The surface this nanobody covers is mostly helical: an alanine-rich patch, with a leucine or two and a proline, bordered by a pair of aspartates and an arginine from a loop. It belongs to a bacterial protein of the 2'-5' RNA ligase superfamily.

Target: MPAPIGERPRPEARPEPARGEGDGVLFPPDPRSARAGPLHEGRSSTSPLIVTLLLEPEAQERFDRLRAAHFPAERNHLRAHVTLFHALPGEQADAVAGDLADAARRPAFGVAVTGLRLLGRGVAYTLDAPELTALRAGLAAAWEPWLTPQDRQRHAPHVTVQNKVEPAVARALRDRLAAGFVPHRVGARGLGLWRYLGGPWAPVAECAFACTGPPAGTRRGPSRAPP

Starting nanobody: QLQLVESGGGLVQAGGSMRLSCAASGTIFLYIIGWHRQAPGKQRELVAKIVGRRTNYDDSVKGRFTISRDNTKNTVYLQMNSLKVEDTAVYYCAARPATSKVYDYWGQGTQVTVSS

Predicted structure:
């Protein structure tokens, strides 16, 4: 039996928020809070679910490079991501996946990259899109009984490229990135569903948005006889 | 401009059942969809609503009516069982985005008449 993860001493750092940093790390249950023995732990079907907005590949690769450059390598277990929901009930995976497939029946849209934000011990790019606001609000309404307090808060979409560093390091990076920053847009291509595995995420589903122009699939059919 | 078209109304005997359909011109999953009804001389009232898998019902229909949807057909249904004469009304399908408290999209309505 592993030792309980007791309350950490607070003085050397404020307790890391379990969620809300945008890096995909979920707050684990406190093992001293009530339950010993068989909880939902040890069953992948009960591990919390995470929902993300999937970016078009060029933007994803750019944010991945930034995260690889600035996130401490020993703590960097994830690609760059845009979290929409941090902890949905794991036993609802089929329902959530079906709802995401339905929500994805819409045109792809662009997302504004509006600036930089400090996270105390890290840095994120801020995002804005009315389409994303509406999409997330609809999912939140549909999933309201399942939402944690963190996921009920006003959603401020972002892409974390650094976390878990000293605050001065984060401020220096934020200032450097802001000095070169030009507001721009990136494409959103769909929704991702993941299970939290105590650090890494396991993929569950991806649900693509519809193309905004002729779909590539309508032109990739080799030599079909005309009707 | 989401368009909504109701169907399935008509005449039914008290104690009977009827299923209303609301066909939407586009994706409805992210909308809150409500069935409303208006009896002659009465105010329009929300009867049932659905968002995602969540449903809510007016107390007068709870246990008798079921709202459901098929997102692949962009259609919302109202199954009405154990109908009473007091259920006689024009039934309207309406939609609002989750960011709004106002139903902005309305169908034309379908008449339901419950005879004793």
């Amino acid at each position: 039996m592993p030792a309980p993860i007791g309350e950490r001493p607070r003085p050397e750092a404020r307790p890391e928020p379990a969620r809300g940093e945008g890096d995909g790390v979920l707050f684990p249950p406190d093992p001293r809070s009530a339950r010993a023995g068989p909880l939902h732990e040890g069953r992948s079907s009960t591990s919390p679910l995470i929902v993300t907005l999937l970016l078009e590949p060029e933007a994803q690769e750019r944010f991945d490079r930034l995260r690889a450059a600035h996130f401490p390598a020993e703590r960097n277990h994830l690609r760059a991501h845009v979290t929409l929901f941090h902890a949905l009930p794991g036993e609802q995976a089929d329902a959530v996946a079906g709802d995401l497939a339905d929500a994805a029946r819409r045109p792809a849209f662009g997302v504004a990259v509006t600036g930089l934000r400090l996270l105390g011990r890290g840095v994120a790019y801020t995002l804005d899109a009315p389409e994303l606001t509406a999409l997330r609000a609809g999912l939140a309404a549909a999933w309201e009984p399942w939402l944690t307090p963190q996921d009920r808060q006003r959603h401020a979409p972002h892409v974390t490229v650094q976390n878990k560093v000293e605050p001065a390091v984060a401020r220096a990076l934020r200032d450097r990135l802001a000095a070169g920053f030009v507001p721009h847009r990136v494409g959103a291509r769909g929704l991702g569903l993941w299970r939290y595995l105590g650090g890494p995420w396991a993929p569950v589903a991806e649900c693509a948005f519809a193309c905004t122009g002729p779909p590539a699939g309508t032109r990739r059919g080799p030599s079909r006889a005309p009707p | 401009q989401l368009q909504l078209v109701e169907s399935g109304g008509g005449l039914v005997q008290a104690g009977g059942s009827m299923r209303l359909s609301c066909a939407a011109s586009g994706t409805i999953f992210l909308y809150i969809i409500g069935w409303h009804r208006q009896a002659p001389g009465k105010q329009r009232e929300l009867v049932a609503k659905i968002v995602g898998r969540r449903t809510n019902y007016d107390d007068s229909v709870k246990g008798r009516f079921t709202i459901s949807r098929d997102n692949t057909k962009n259609t919302v249904y109202l199954q009405m069982n154990s109908l009473k004469v007091e259920d006689t009304a024009v039934y309207y399908c309406a939609a609002r985005p989750a960011t709004s408290k106002v139903y902005d999209y309305w169908g034309q309505g379908t008449q339901v008449t419950v005879s004793s």

Every structure here, and every verdict on binding, was computed rather than measured. Residues are numbered sequentially along each chain, not by an antibody scheme, and all mutations are in the binder.

The first design combined F29L in CDR1 with V51L in CDR2. Phe29 had rested on the target's Asp99, Asp102, Ala103 and Leu139, and Val51 on its Ala141 and Ala142. Predicted binding worsened sharply, and no reliable pose emerged. Both positions stayed hydrophobic, so shape probably mattered at one or both.

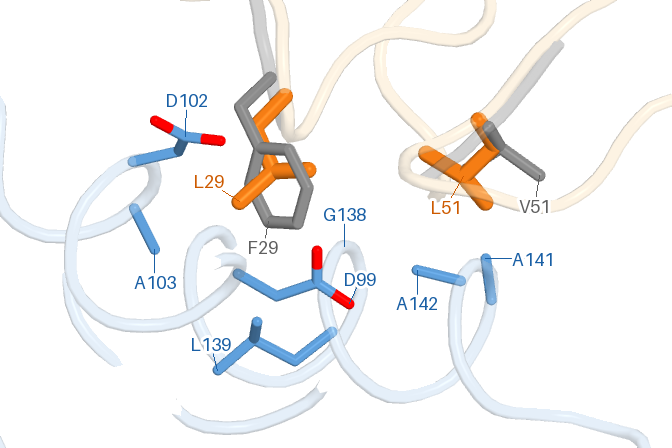
F29L and V51L on the earlier pose near target Asp102 and Ala142, with old side chains gray, new ones orange and target residues blue. The close-ups each come from a single predicted structure, whose polar contacts are dashed; the text follows the consensus of the predictions, so the two can differ.

Next came L30I in CDR1 and A98G in CDR3. Leu30 had touched target Leu135, Gly138 and Leu139, while Ala98 met target Ala137. The modeled complex suggested about the same binding as the running best. In a shifted pose, Ile30 lay against target Ala134 and Leu135, and Gly98 only grazed Ala137, so the lost methyl group seemed dispensable here. Neither mutation was kept.

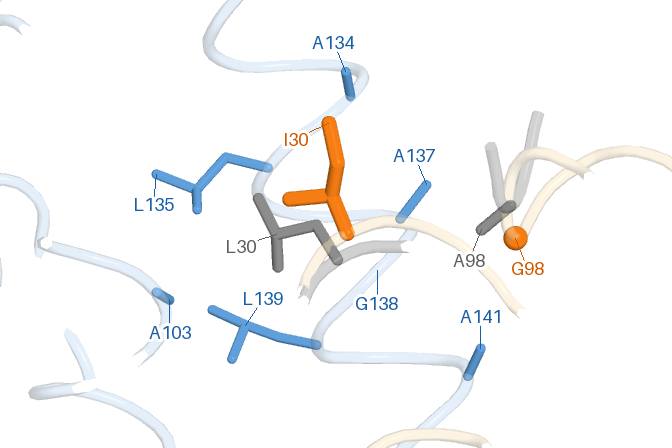
L30I and A98G beside target Ala134, Leu135 and Ala137.

F29T and V51I revisited the first pair of positions, joined by R54I in CDR2. Arg54 had hydrogen-bonded to the backbone of target Ala141 and leaned on Ala142 and Pro145. This variant was predicted to perform far worse and could not be placed with confidence. Isoleucine's side chain cannot make that bond, though any of the three mutations could be responsible.

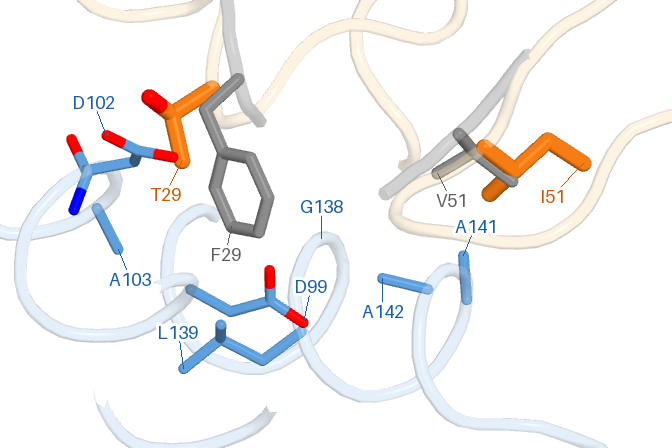
F29T and V51I on the earlier pose, near target Asp99, Asp102 and Ala141.

L30I with R54F changed the leucine against target Leu135 and the arginine bonded to target Ala141. What came out was a decline in predicted binding. Phe54 still met target Ala142 and Pro145 but made no hydrogen bond, and Ile30 only skimmed the surface in the shifted pose. Either loss may have contributed.

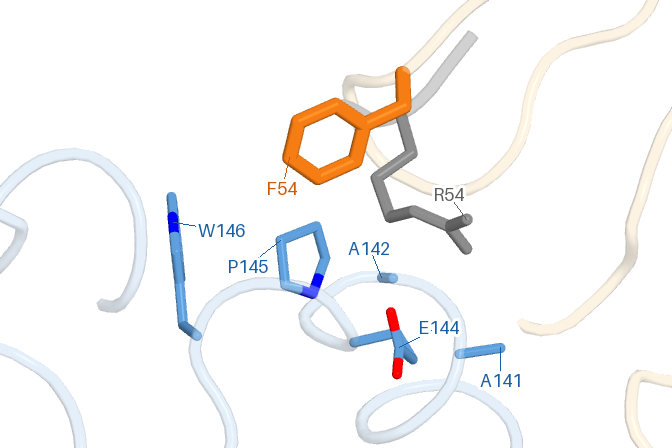
R54F beside target Ala141, Ala142 and Pro145.

Consider R54P, which replaced that same hydrogen-bonding arginine and nothing else. It greatly worsened predicted binding. Pro54 kept only the contact with target Pro145. The missing bond is a likely cause, and proline may also have constrained the loop.

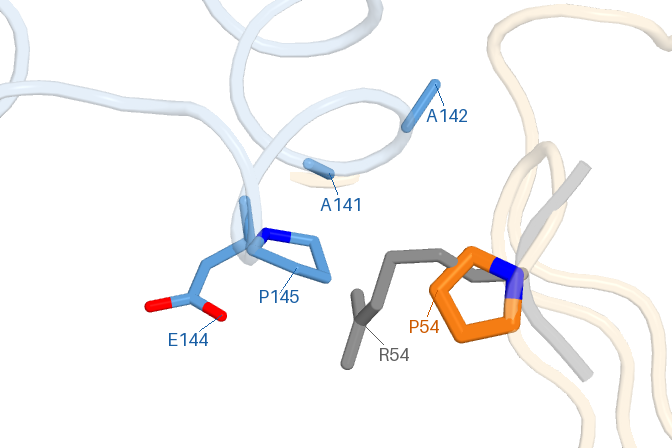
R54P beside target Ala141 and Pro145.

F29Y added a hydroxyl to the ring against target Ala103 and Leu139, while A98L enlarged the residue on target Ala137. Modeling suggested much looser binding, with no convincing pose. There may have been too little room for one addition or both.

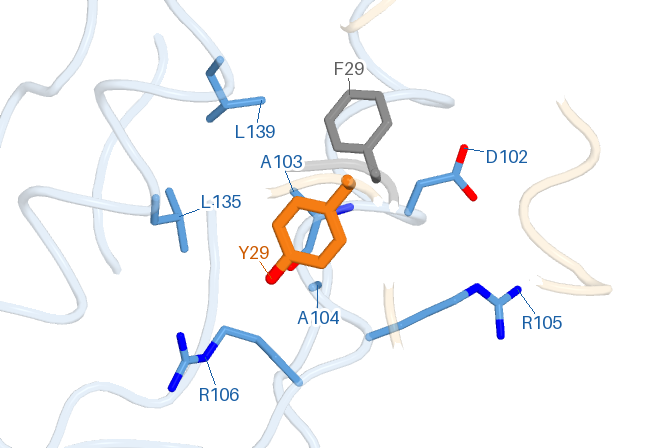
F29Y on the earlier pose, near target Asp102, Ala103 and Leu139.

T27N, R53N and A98M spanned all three CDRs. Thr27 had hydrogen-bonded to the backbone of target Arg105, Arg53 had bonded to the backbone of target Ala95 and formed a salt bridge with Asp99, and Ala98 sat on target Ala137. The variant fared far worse than the running best in the prediction, and its placement was uncertain. Losing the charge pair is one plausible reason.

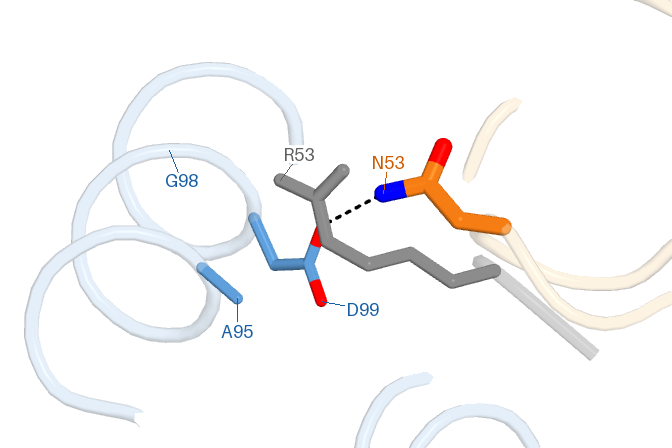
R53N beside target Ala95 and Asp99.

F29L again removed the ring lying on target Asp102 and Ala103, now alongside G52R at a CDR2 glycine that scarcely reached target Ala142. The result was weaker predicted binding. In a different pose, Leu29 had no lasting contact, while Arg52 took over Asp102 and Ala103 and formed a salt bridge with the aspartate. That apparently did not make up for the original fit.

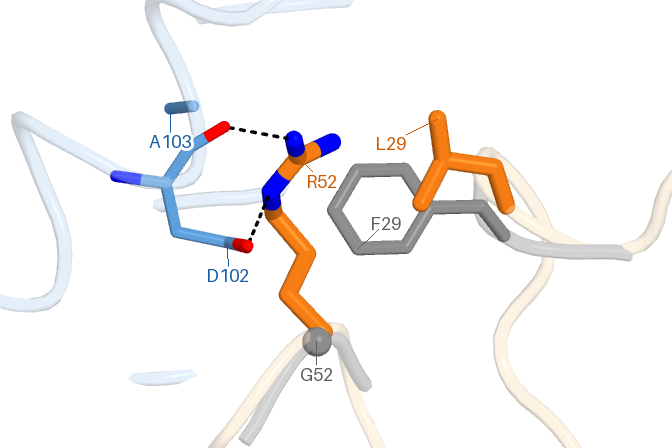
F29L and G52R near target Asp102 and Ala103, with the old binder laid onto the new pose.

Take V51A, R54I and T99G. The first two altered residues covering target Ala141 and Ala142, and the third a CDR3 threonine that brushed target Ala134 and Ala137. Predicted binding fell steeply, leaving no dependable pose. Less packing and the loss of the arginine's hydrogen bond could both have mattered.

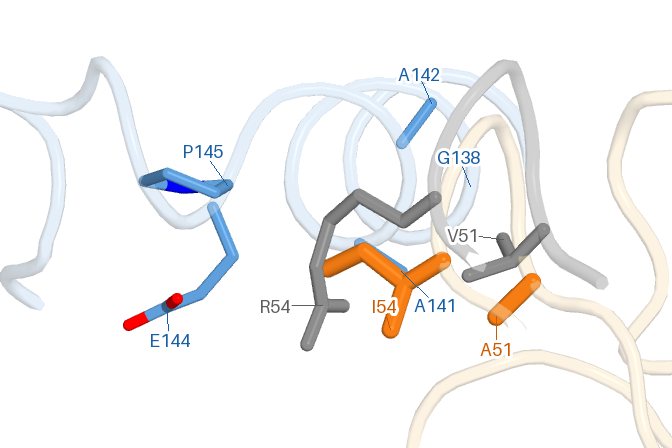
R54I and V51A beside target Ala141, Ala142 and Pro145.

L30V shortened the side chain against target Leu135, Gly138 and Leu139. The modeled complex suggested tighter binding, and this became the running best. Val30 retained the Leu135 contact, the pose shifted, and the binder's Arg54 left target Ala142. A smaller side chain may have let the loop settle more comfortably, but the contacts alone do not explain the gain.

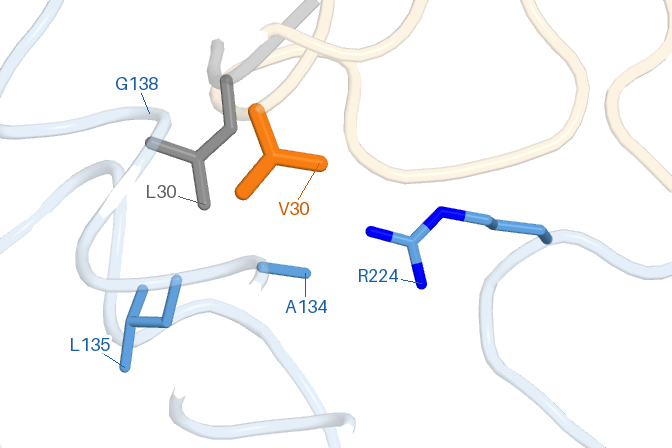
L30V near target Leu135 and Gly138, with the old binder laid onto the new pose.

On that background, T27W replaced a threonine now only grazing target Asp102 and Arg105, and V51Y replaced the valine on target Ala141. The variant was computed to perform far worse, with no trustworthy pose. Large aromatic rings may have crowded the interface.

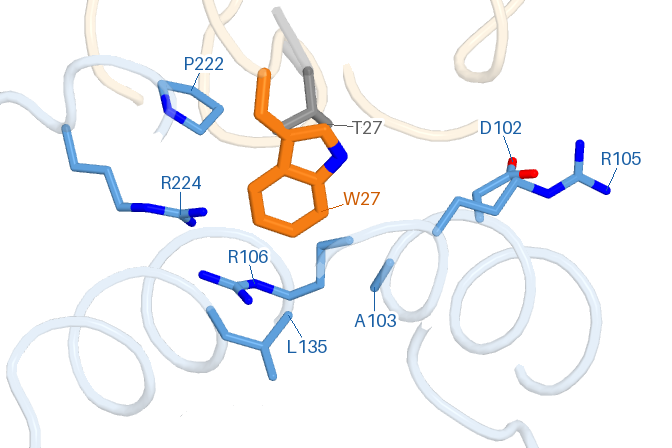
T27W beside target Asp102, Arg105 and Arg106.

R54E reversed the charge of the residue bonded to target Ala141 and resting on Pro145. It brought a large decline in predicted binding. Glu54 still touched Pro145 in a shifted pose, but the hydrogen bond was gone. Like isoleucine, phenylalanine and proline, glutamate has no side-chain donor for a backbone carbonyl, which may be their shared problem.

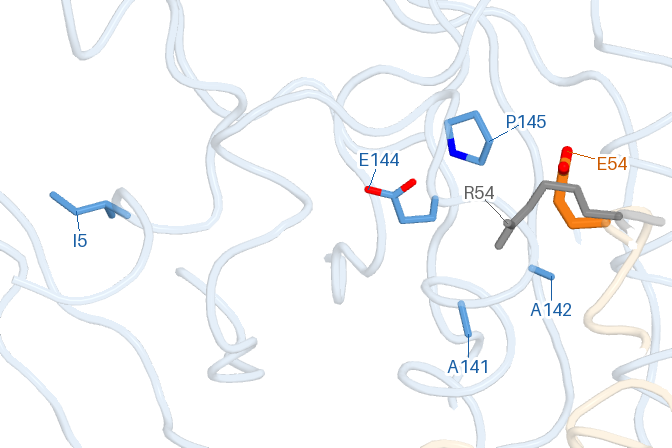
R54E beside target Ala141, Glu144 and Pro145.

Now consider N56L in CDR2 and R96F in CDR3, neither at a position in regular contact with the target. Together they worsened predicted binding. The pose changed, although the new residues made no stable contact either, so the contacts offer no explanation.

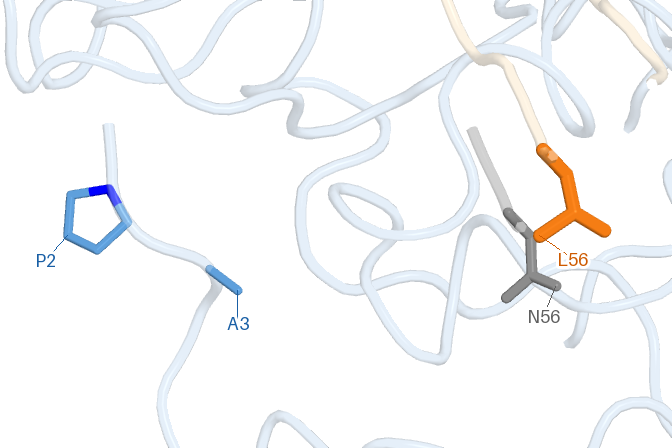
N56L with target Pro2 and Ala3.

V30Y replaced the valine on target Leu135, and R53W the arginine paired with target Asp99. Modeling pointed to far looser binding and settled on no clear pose. Extra bulk at position 30, the loss of the salt bridge, or both could account for it.

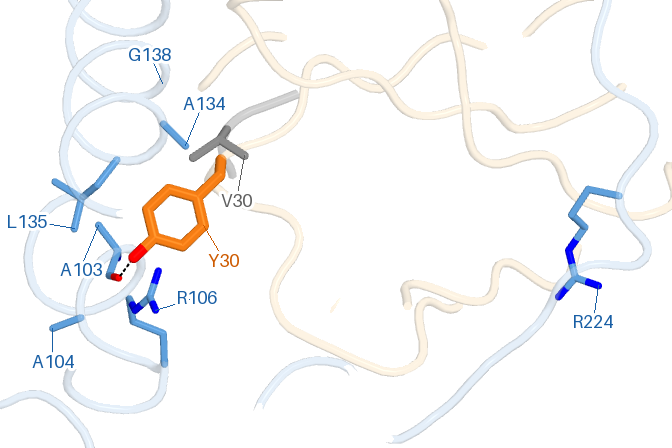
V30Y beside target Ala134, Leu135 and Gly138.

I33M in CDR1, with T55A and N56S in CDR2, changed residues that had no sustained contact with the target. The variant was predicted to outperform the running best, and all three mutations were carried forward. They remained off the interface, but the pose shifted and the binder's Phe29 reached target Ala142. The effect was probably indirect and cannot be assigned to any one of them.

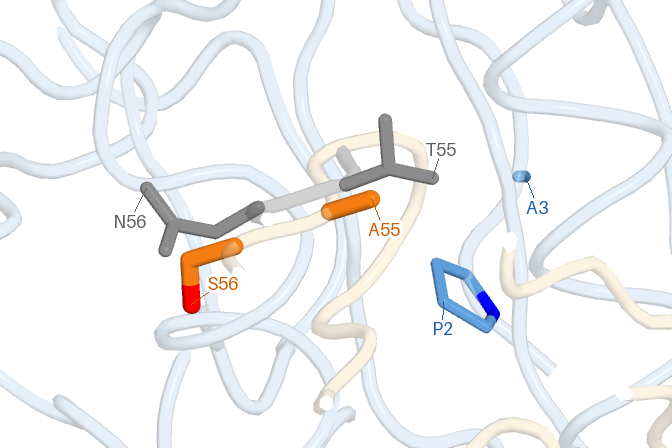
N56S and T55A with target Pro2 and Ala3.

F29I replaced the ring then touching target Asp99, Asp102, Leu139 and Ala142, while A55T restored the original threonine away from the interface. The pair gave an improvement in predicted binding and was kept. Ile29 nestled against target Asp99, Asp102 and Ala103, Thr55 still made no steady contact, and the binder's Asn71 lost its hydrogen bond to Asp102. Isoleucine's compact, branched shape may suit this spot, though neither mutation was tested alone.

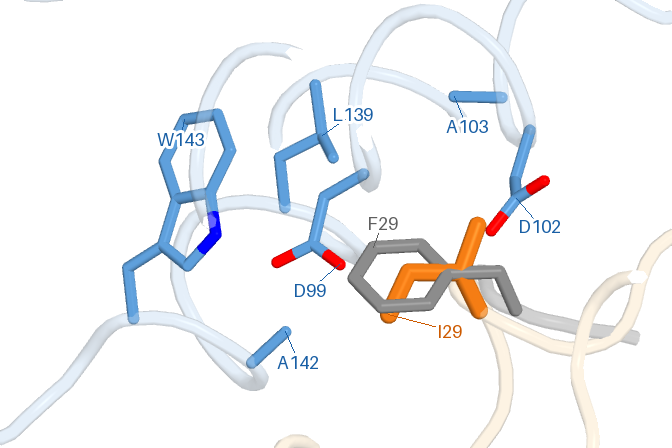
F29I beside target Asp99, Asp102 and Ala103.

That design was the best overall. Carrying F29I, L30V, I33M and N56S, it was predicted to bind far better than the start, with a confidently modeled interface.

Final nanobody: QLQLVESGGGLVQAGGSMRLSCAASGTIIVYIMGWHRQAPGKQRELVAKIVGRRTSYDDSVKGRFTISRDNTKNTVYLQMNSLKVEDTAVYYCAARPATSKVYDYWGQGTQVTVSS

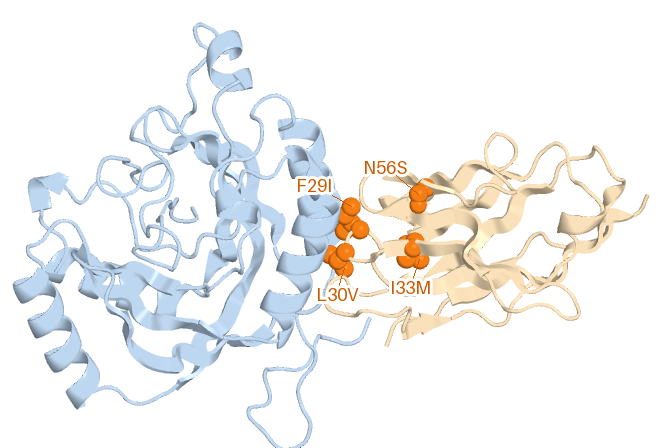
The final complex, with the target pale blue, the binder pale orange and side chains that differ from the start as orange spheres.

For this target, the predictions favor compact hydrophobic side chains against the helices: binder Ile29 by target Ala103 and the aspartates, Val30 on Gly138, Val51 on Ala141, and a small residue at 98 over Ala137. Around them, they favor binder Arg53 for its salt bridge to target Asp99 and, most clearly, Arg54 for its hydrogen bond to the Ala141 backbone. At the rim of the final model, binder Thr27, Asn71 and Asn74 hydrogen-bonded to target Asp102 or Arg105, and binder Thr99 rested on target Thr133.

The predictions argue against replacing Arg54 and, on the weaker evidence of combined mutations, against losing Arg53 or adding bulk at 27, 30, 51 or 98. Loop positions outside the interface also deserve attention, since changes there moved predicted binding in both directions.